# Side-chain changes in a nanobody against a YafQ family toxin

The target is a type II toxin-antitoxin system YafQ family toxin from Bacteroidota.

Target sequence: MYRLEYTTNFKKDLKTCKKRGLELHLLQRVIDILQETGTLPNQYRPHKLSGKFEGLWECHIKSDWLLIWQQNDTELVLIMTDTGTHADLY

Starting nanobody, numbered sequentially rather than by an antibody scheme: QVQLVETGGGLVQPGGSLRLSCTASGFTFSYYYMNWVRQAPGKGLEWLSLISGSGSRISYADSVKGRFTISRDNAKNTLYLQMNSLQPDDTAVYFCARAEISFSDIMIETLDHWGQGTQVTVSS

Modelled complex:
């Protein structure tokens, strides 16, 4: 089981997601699965970002709802950094 | 239509025990983290405990750790708080509350629906 950390930016993103009417319990379910095993089912399409974002992962909670996190498998730490729509994040 | 109804409060002597219940309706209970929060007379809200939708993850505030036990029965849509070794400073109104998301830390503003509360009074 991984230790979870949340950045200040992630908490700000949660407020934006709530304001947009996104159902935050769906995000919580994804985070719970990730914390337990460090992996996600293929339906969430988890993938590692490359280049200057090395060490960050991205998945799809829904078709236009992203979760971005840092994963350290040596220390067993997950750091939630960003969440929101493509327009909000990019 | 989300409703949360607390029962089981009352008067108890120091060292005594009470079990609080919270019956939920109007939503899929097993999807949500549930919380207990209390408010002592003239004080602010104090978060006490949370439990995940499946019951697999539980956390307590330091003030109640070892004395209080949160549990849930998803078949009955009911949340519980077993309170042991009660002291006068546990006197408060106790609320159950639903969270759409839970942080590892206390985040009362993430609680979107609250019950009416049940009074617990610890007095000799």
């Amino acid at each position: 089981m991984y230790r979870l950390e949340y950045t200040t930016n992630f908490k700000k993103d949660l407020k934006t997601c709530k304001k947009r009417g996104l159902e935050l319990h769906l995000l919580q379910r994804v985070i719970d699965i990730l914390q337990e095993t460090g992996t996600l089912p293929n339906q969430y399409r988890p993938h590692k970002l490359s280049g200057k974002f090395e060490g960050l992962w991205e998945c799809h909670i829904k078709s236009d709802w992203l979760l971005i996190w840092q994963q350290n498998d040596t220390e067993l730490v997950l750091i939630m950094t960003d969440t929101g729509t493509h327009a909000d994040l990019y | 239509q989300v409703q949360l109804v607390e029962t089981g409060g009352g008067l108890v002597q120091p060292g005594g025990s009470l079990r609080l219940s919270c019956t939920a309706s109007g939503f899929t209970f097993s999807y949500y983290y549930m919380n207990w929060v209390r408010q002592a007379p003239g004080k602010g809200l104090e978060w006490l405990s949370l439990i995940s939708g499946s019951g697999s993850r539980i956390s307590y505030a330091d003030s109640v750790k070892g004395r209080f036990t949160i549990s849930r029965d998803n078949a009955k849509n009911t949340l519980y708080l077993q309170m042991n070794s009660l002291q006068p400073d546990d006197t408060a109104v106790y609320f159950c509350a639903r969270a759409e998301i839970s942080f590892s830390d206390i985040m009362i503003e993430t609680l979107d629906h609250w019950g009416q509360g049940t009074q617990v009074t610890v007095s000799s």

All structures and shifts in binding described here are computed predictions, unconfirmed by measurement.

## 1. Tyr32Ser

Carrying Tyr32Ser, the binder is predicted to bind less well than the starting design. Tyr32, in the binding loop CDR1, rests against the target's His25. The serine candidate cannot be placed on the target with confidence, so the loss of ring packing is only a likely explanation. Tyrosine stays.

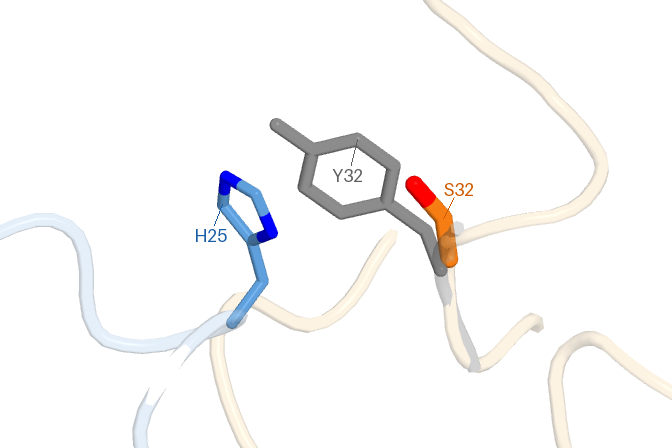
Tyr32Ser laid onto the earlier design's pose near target His25, with the old side chain gray, the new one orange and the target blue. The close-ups each come from a single predicted structure, whose polar contacts are dashed; the description keeps to bonds found in a majority of the models.

## 2. Arg57Lys

Predicted affinity with Arg57Lys is essentially unaltered. In CDR2, lysine keeps arginine's salt bridge to target Asp32 and hydrogen bond to target Gln35. It gives up the packing against Asp32 and the bond to its backbone, while binder Phe103 leaves target Phe10. A positive charge on a long chain may be most of what matters here. With no gain, arginine remains.

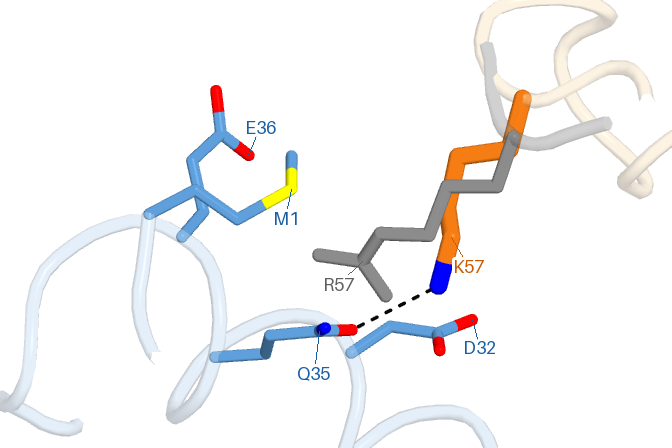
Arg57Lys with target Met1, Asp32, Gln35 and Glu36.

## 3. Thr110Tyr

As for Thr110Tyr, the binder ends up binding far better in the prediction. Threonine at this CDR3 position has no lasting contact with the target, whereas tyrosine lies against target Lys18 and Leu24. The large ring probably spans a gap, covering the leucine and the hydrocarbon stem of the lysine. This candidate becomes the best design so far.

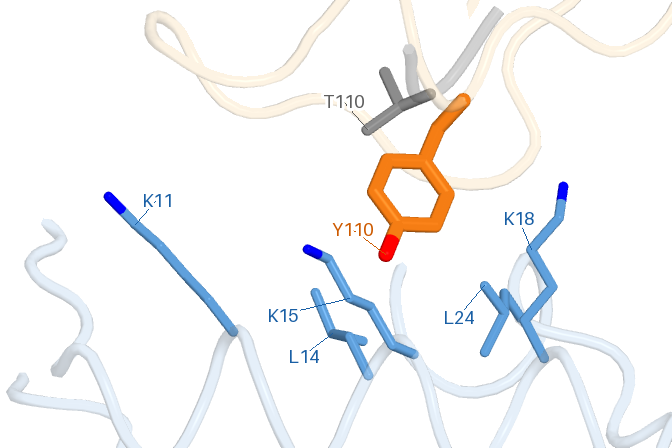
Thr110Tyr with target Lys11, Leu14, Lys15, Lys18 and Leu24.

## 4. Glu100Leu

The Glu100Leu form is expected to grip the target about as tightly as the best design so far. In CDR3, Glu100 touches target Lys18 and Leu24, forms a salt bridge with Lys18 and shares a backbone hydrogen bond with target His25. Leucine keeps only the packing, and binder Arg57 gains contact with target Asp32. Nonpolar contact may offset the lost polar bonds. Glutamate is retained.

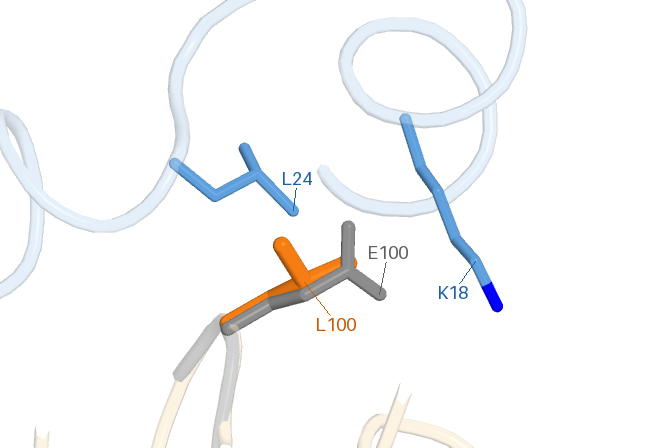
Glu100Leu beside target Lys18 and Leu24.

## 5. Tyr110Asp

Tyr110Asp makes predicted binding far weaker. It replaces the ring that covers target Lys18 and Leu24 with a short acidic group, and no reliable pose emerges. An acid might seem a natural partner for lysine, but the result suggests that charge cannot substitute for the ring's packing. Tyr110 stays.

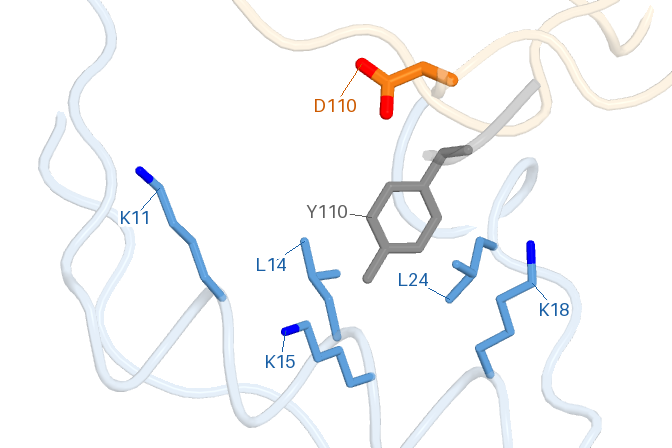
Tyr110Asp with target Lys11, Leu14, Lys15, Lys18 and Leu24.

## 6. Tyr31Asp

Tyr31Asp pushes computed binding upward. The CDR1 tyrosine only grazes target His25 and Arg29, while aspartate forms a salt bridge with Arg29. Binder Arg57 also settles against target Asp32. Trading an underused ring for a complementary charge plausibly accounts for the gain, and Asp31 joins Tyr110 in the best design so far.

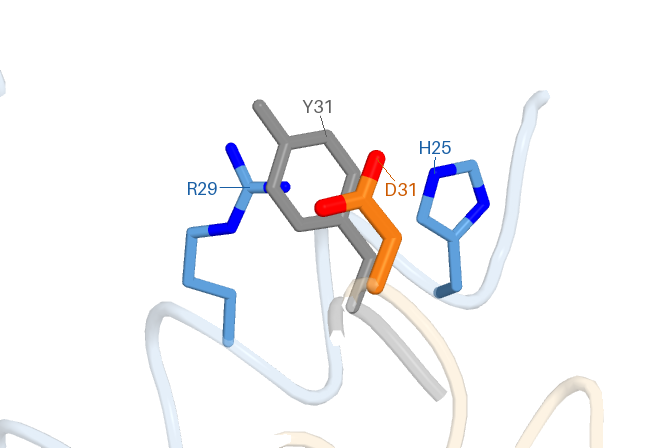
Tyr31Asp beside target His25 and Arg29.

## 7. Tyr33Asn

Carrying Tyr33Asn, the binder is greatly impaired in predicted binding. In CDR1, Tyr33 lies against target Gln28 and Asp32 and hydrogen-bonds to the latter. Asparagine is polar too, but seems too short, hardly reaching either. Binder Arg57 also loses its packing on target Asp32, its bond to that backbone and its salt bridge with target Glu36. The change is dropped.

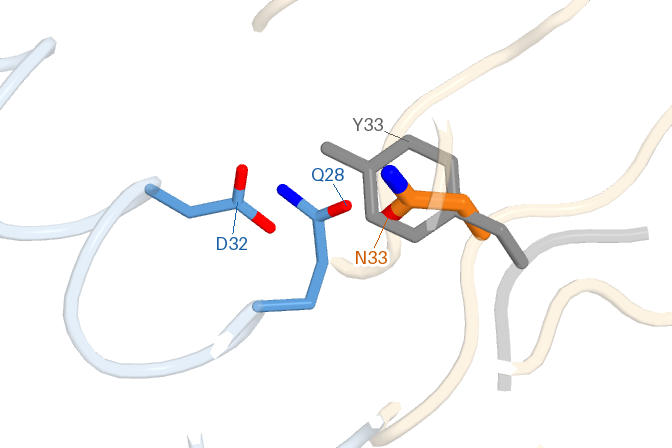
Tyr33Asn beside target Gln28 and Asp32.

## 8. Tyr110Leu

Predicted affinity with Tyr110Leu is severely compromised. In the best design so far, Tyr110 covers target Lys18 and Leu24 and hydrogen-bonds to the backbone of target Lys15. The leucine candidate's placement is too uncertain to interpret. Hydrophobicity alone appears insufficient, perhaps because leucine lacks tyrosine's reach, flat face and hydroxyl. Tyrosine is kept.

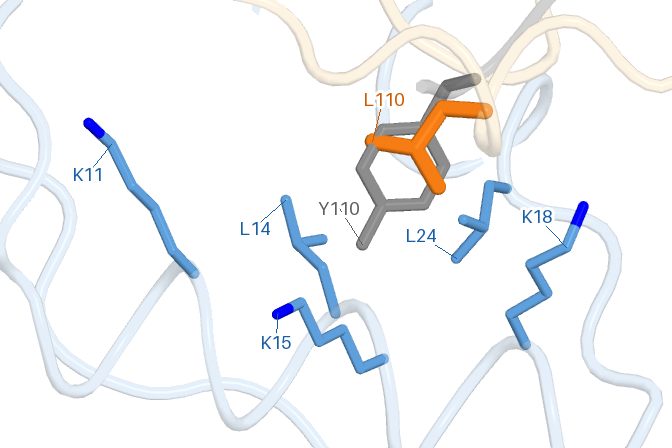
Tyr110Leu with target Lys11, Leu14, Lys15, Lys18 and Leu24.

## 9. Phe103Ile

With Phe103Ile, the binder ends up binding better in the model. In CDR3, phenylalanine contacts target Leu4, Tyr6, Phe10, Leu14 and Ile31, whereas isoleucine here rests only on Tyr6. The contacts do not explain the gain, a reminder that touching more residues need not mean fitting better. Ile103 is carried forward.

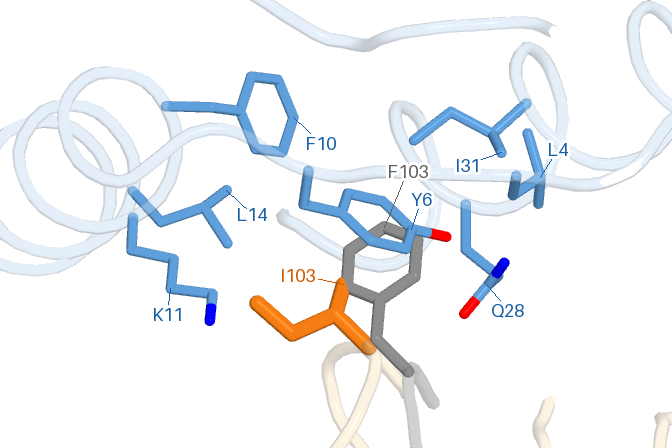
Phe103Ile among target residues including Leu4, Tyr6, Phe10, Leu14 and Ile31.

## 10. Ser102Arg

The Ser102Arg form is predicted to grip the target far less tightly. Ser102, in CDR3, makes a backbone hydrogen bond with target Gln28, and arginine finds no stable partner. The binder shifts on the target, and its Tyr110 comes off target Lys18. A small side chain may be what lets this stretch of backbone sit close, and serine stays.

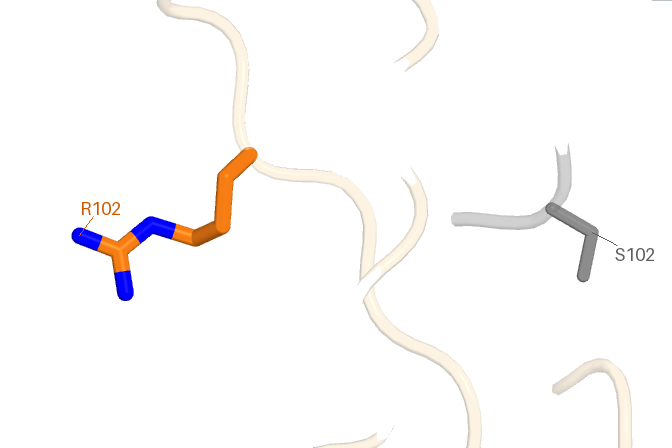
Ser102Arg, with the old binder laid onto the new pose and no target residue near enough to draw.

## 11. Tyr33Thr/Ser104Trp

Tyr33Thr/Ser104Trp makes modelled binding much weaker. Threonine only brushes target Gln28 and Asp32, losing tyrosine's packing and hydrogen bond. In CDR3, tryptophan leans on target Tyr6, which serine scarcely reaches. The loss at position 33 resembles that of Tyr33Asn and is a likely cause, though the pair does not separate the two effects. Neither change is kept.

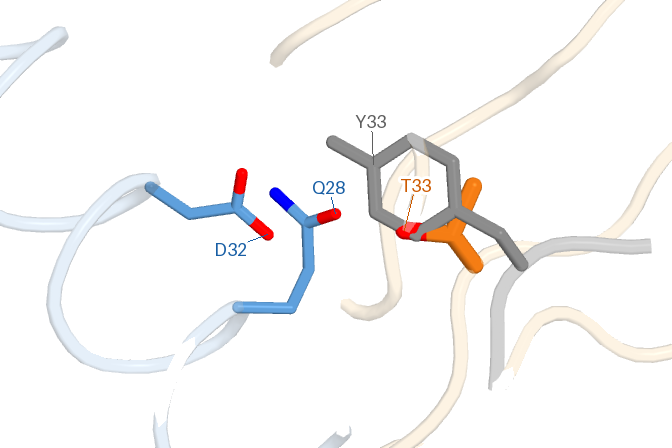
Tyr33Thr beside target Gln28 and Asp32.

## 12. Tyr33Ile

Tyr33Ile pushes predicted binding sharply downward. No trustworthy pose is available, but an isoleucine side chain cannot supply tyrosine's hydrogen bond to target Asp32. A branched hydrocarbon is probably a poor match for the polar surface of target Gln28 and Asp32. The best design so far keeps Tyr33.

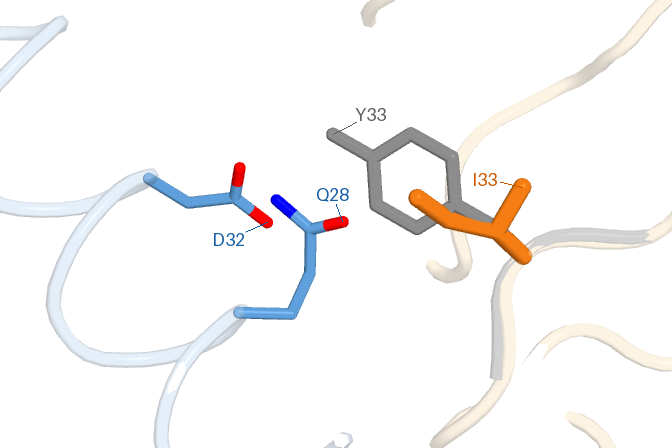
Tyr33Ile laid onto the earlier design's pose, with target Gln28 and Asp32.

## 13. Ser104Pro/Glu109Asp

Carrying Ser104Pro/Glu109Asp, the binder improves in predicted binding over the best design so far. Proline sits against target Tyr6, where serine makes only glancing contact, and its rigid ring may also steady CDR3. Further along the loop, Glu109 skims target Lys15 and Lys18, and aspartate skims only Lys18. Neither change is tested alone, so the credit belongs to the pair, and both are carried forward.

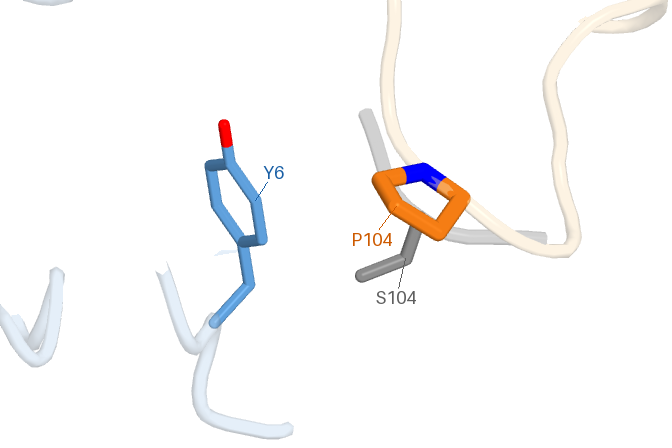
Ser104Pro beside target Tyr6.

## 14. Glu100Lys/Tyr110Leu

Computed affinity with Glu100Lys/Tyr110Leu is heavily compromised. Lys100 loses glutamate's salt bridge to target Lys18 and backbone bond to His25, and its positive charge may be repelled by Lys18. Leu110 keeps contact with target Leu14 but lets go of Lys18 and Leu24.

Binder Tyr32 and Tyr33 also lose contacts with target His25 and Asp32, respectively. New salt bridges from binder Asp105 and Asp109 to target Lys11 and Lys15 do not compensate. Since Tyr110Leu is already very costly alone, the share due to Glu100Lys is unclear. Both are dropped.

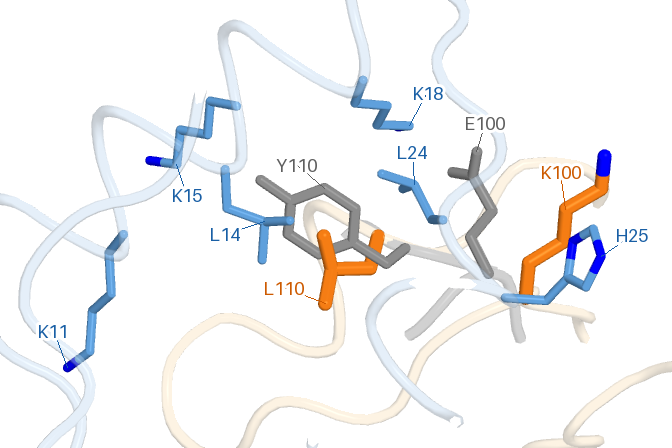
Glu100Lys/Tyr110Leu with target Lys11, Leu14, Lys15, Lys18, Leu24 and His25.

## 15. Ile101Phe/Pro104Trp

As for Ile101Phe/Pro104Trp, the binder is expected to end up binding worse. In CDR3, Ile101 nestles among target Leu14, Leu24, Leu27 and Gln28, and phenylalanine extends that contact to Tyr6, Phe10 and Ile31. Binder Asp105 gains a salt bridge to target Lys11, but tryptophan loses proline's hold on target Tyr6. Crowding at 101, the loss of proline or both could be responsible. The pair is set aside.

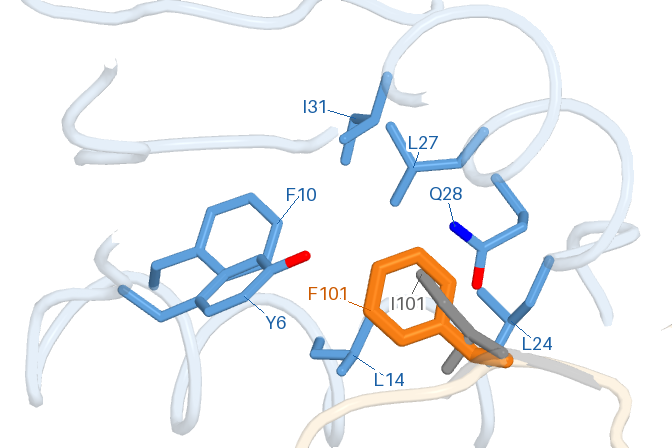
Ile101Phe among target Tyr6, Phe10, Leu14, Leu24, Leu27, Gln28 and Ile31.

## 16. Tyr33Phe

The Tyr33Phe form grips the target far less tightly in the prediction. Only a hydroxyl is removed: the ring still meets target Gln28, but loses both the hydrogen bond and the packing with Asp32. Added contacts from binder Arg57 to target Gln35 and binder Asp105 to target Lys11 do not make up for it. This points to the hydroxyl as central to Tyr33's role, and tyrosine remains.

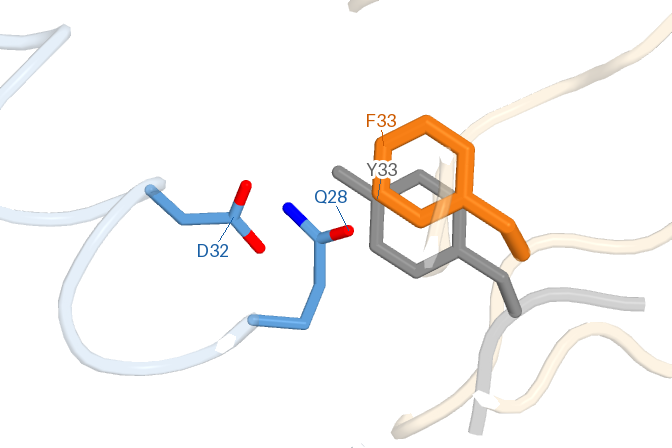
Tyr33Phe beside target Gln28 and Asp32.

## 17. Tyr32Ser/Ile106Tyr

Tyr32Ser/Ile106Tyr makes predicted binding weaker. Tyr32 both touches and hydrogen-bonds to target His25, while serine holds no consistent contact. At CDR3 position 106, isoleucine and tyrosine alike rest against target Lys11. Tyr32Ser is unfavorable alone and may explain the decline, leaving the effect of Ile106Tyr unresolved. Neither is adopted.

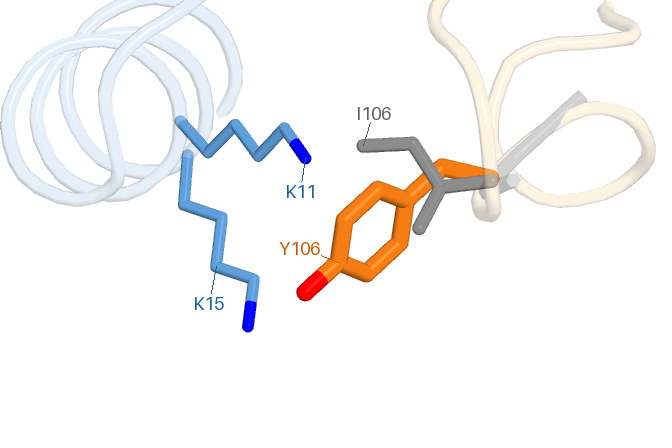
Ile106Tyr beside target Lys11 and Lys15.

## 18. Glu100Tyr

Glu100Tyr pushes modelled binding steeply downward. Tyrosine keeps the contact with target Leu24 and the backbone bond to His25, and lies along Lys18 in place of the salt bridge. Binder Asp112 and Asp105 gain salt bridges to target Lys18 and Lys11, but binder Ile101, Ile106 and Tyr110 lose their packing on target Leu24, Lys11 and Leu14, respectively.

Because leucine is tolerated at position 100, lost charge alone is an unlikely cause. The bulky ring more plausibly disturbs its neighbors. Glutamate stays.

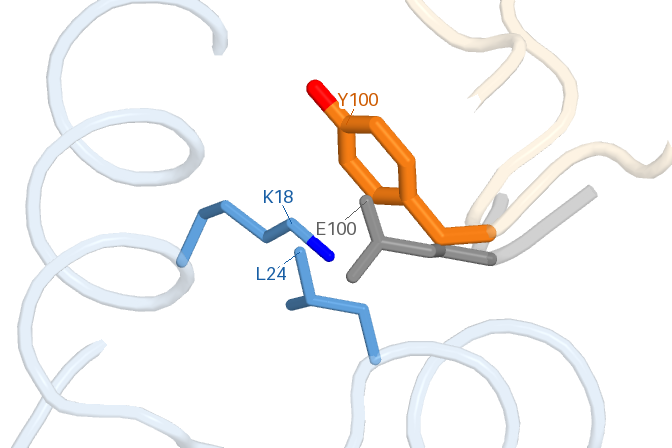
Glu100Tyr beside target Lys18 and Leu24.

## 19. Ile103Leu

Carrying Ile103Leu, the binder is impaired in predicted binding. In the best design so far, Ile103 contacts target Tyr6, Lys11 and Leu14, whereas leucine meets Tyr6 and Ile31. Binder Ile106 moves from target Lys11 to Tyr6, and binder Tyr110 loses target Leu14. Binder Pro104 gains a backbone hydrogen bond with target Tyr6, and binder Arg57 gains packing on target Gln35. Moving the side chain's branch point seems to draw CDR3 away from target Lys11 and Leu14. Isoleucine is kept.

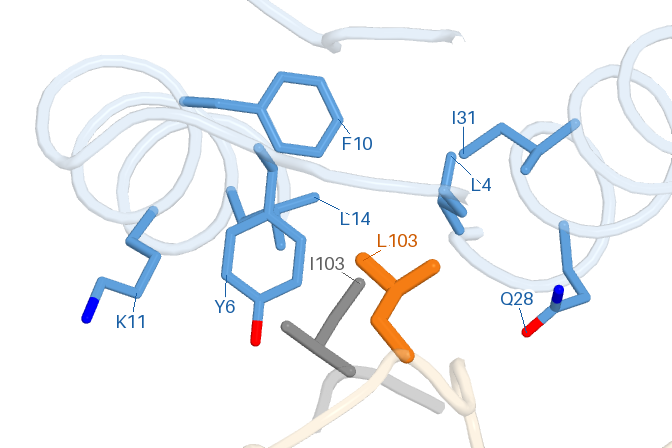
Ile103Leu among target residues including Tyr6, Lys11, Leu14 and Ile31.

## The resulting design

The best design overall is candidate 13, which carries Tyr31Asp/Phe103Ile/Ser104Pro/Glu109Asp/Thr110Tyr. It is predicted to bind far better than the starting nanobody, and its interface is modelled with confidence.

Final sequence: QVQLVETGGGLVQPGGSLRLSCTASGFTFSDYYMNWVRQAPGKGLEWLSLISGSGSRISYADSVKGRFTISRDNAKNTLYLQMNSLQPDDTAVYFCARAEISIPDIMIDYLDHWGQGTQVTVSS

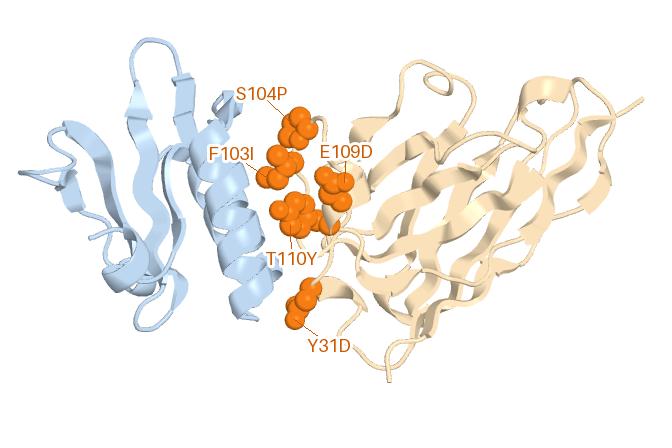
The whole final complex, with the target pale blue, the binder pale orange and the side chains that differ from the start as orange spheres.

## What this target wants from a binder

The predictions favor a CDR3 that fits closely over target Tyr6, Lys11, Leu14, Lys18, Leu24 and Leu27. On the binder, that means tyrosine at 110, the source of the largest gain, and isoleucine at 103 in preference to phenylalanine or leucine. Ile101 covers the target's leucines, and the small Ser102 holds a backbone bond with target Gln28. Pro104 and Asp109 are favored as a pair, while position 100 accepts glutamate or leucine.

Along the target's polar stretch from His25 to Glu36, the predictions favor hydrogen bonds and complementary charge. Binder Tyr33 appears to need both its reach and its hydroxyl for target Asp32, Tyr32 partners target His25, and either arginine or lysine serves at 57. Aspartate is preferred to tyrosine at 31, although its salt bridge to target Arg29 is not among the final model's main contacts.

The changes to avoid, by these predictions, are replacing the tyrosines at 32, 33 and 110, or introducing arginine at 102 or tyrosine at 100. Extra contacts elsewhere do not rescue the candidates that disturb these positions.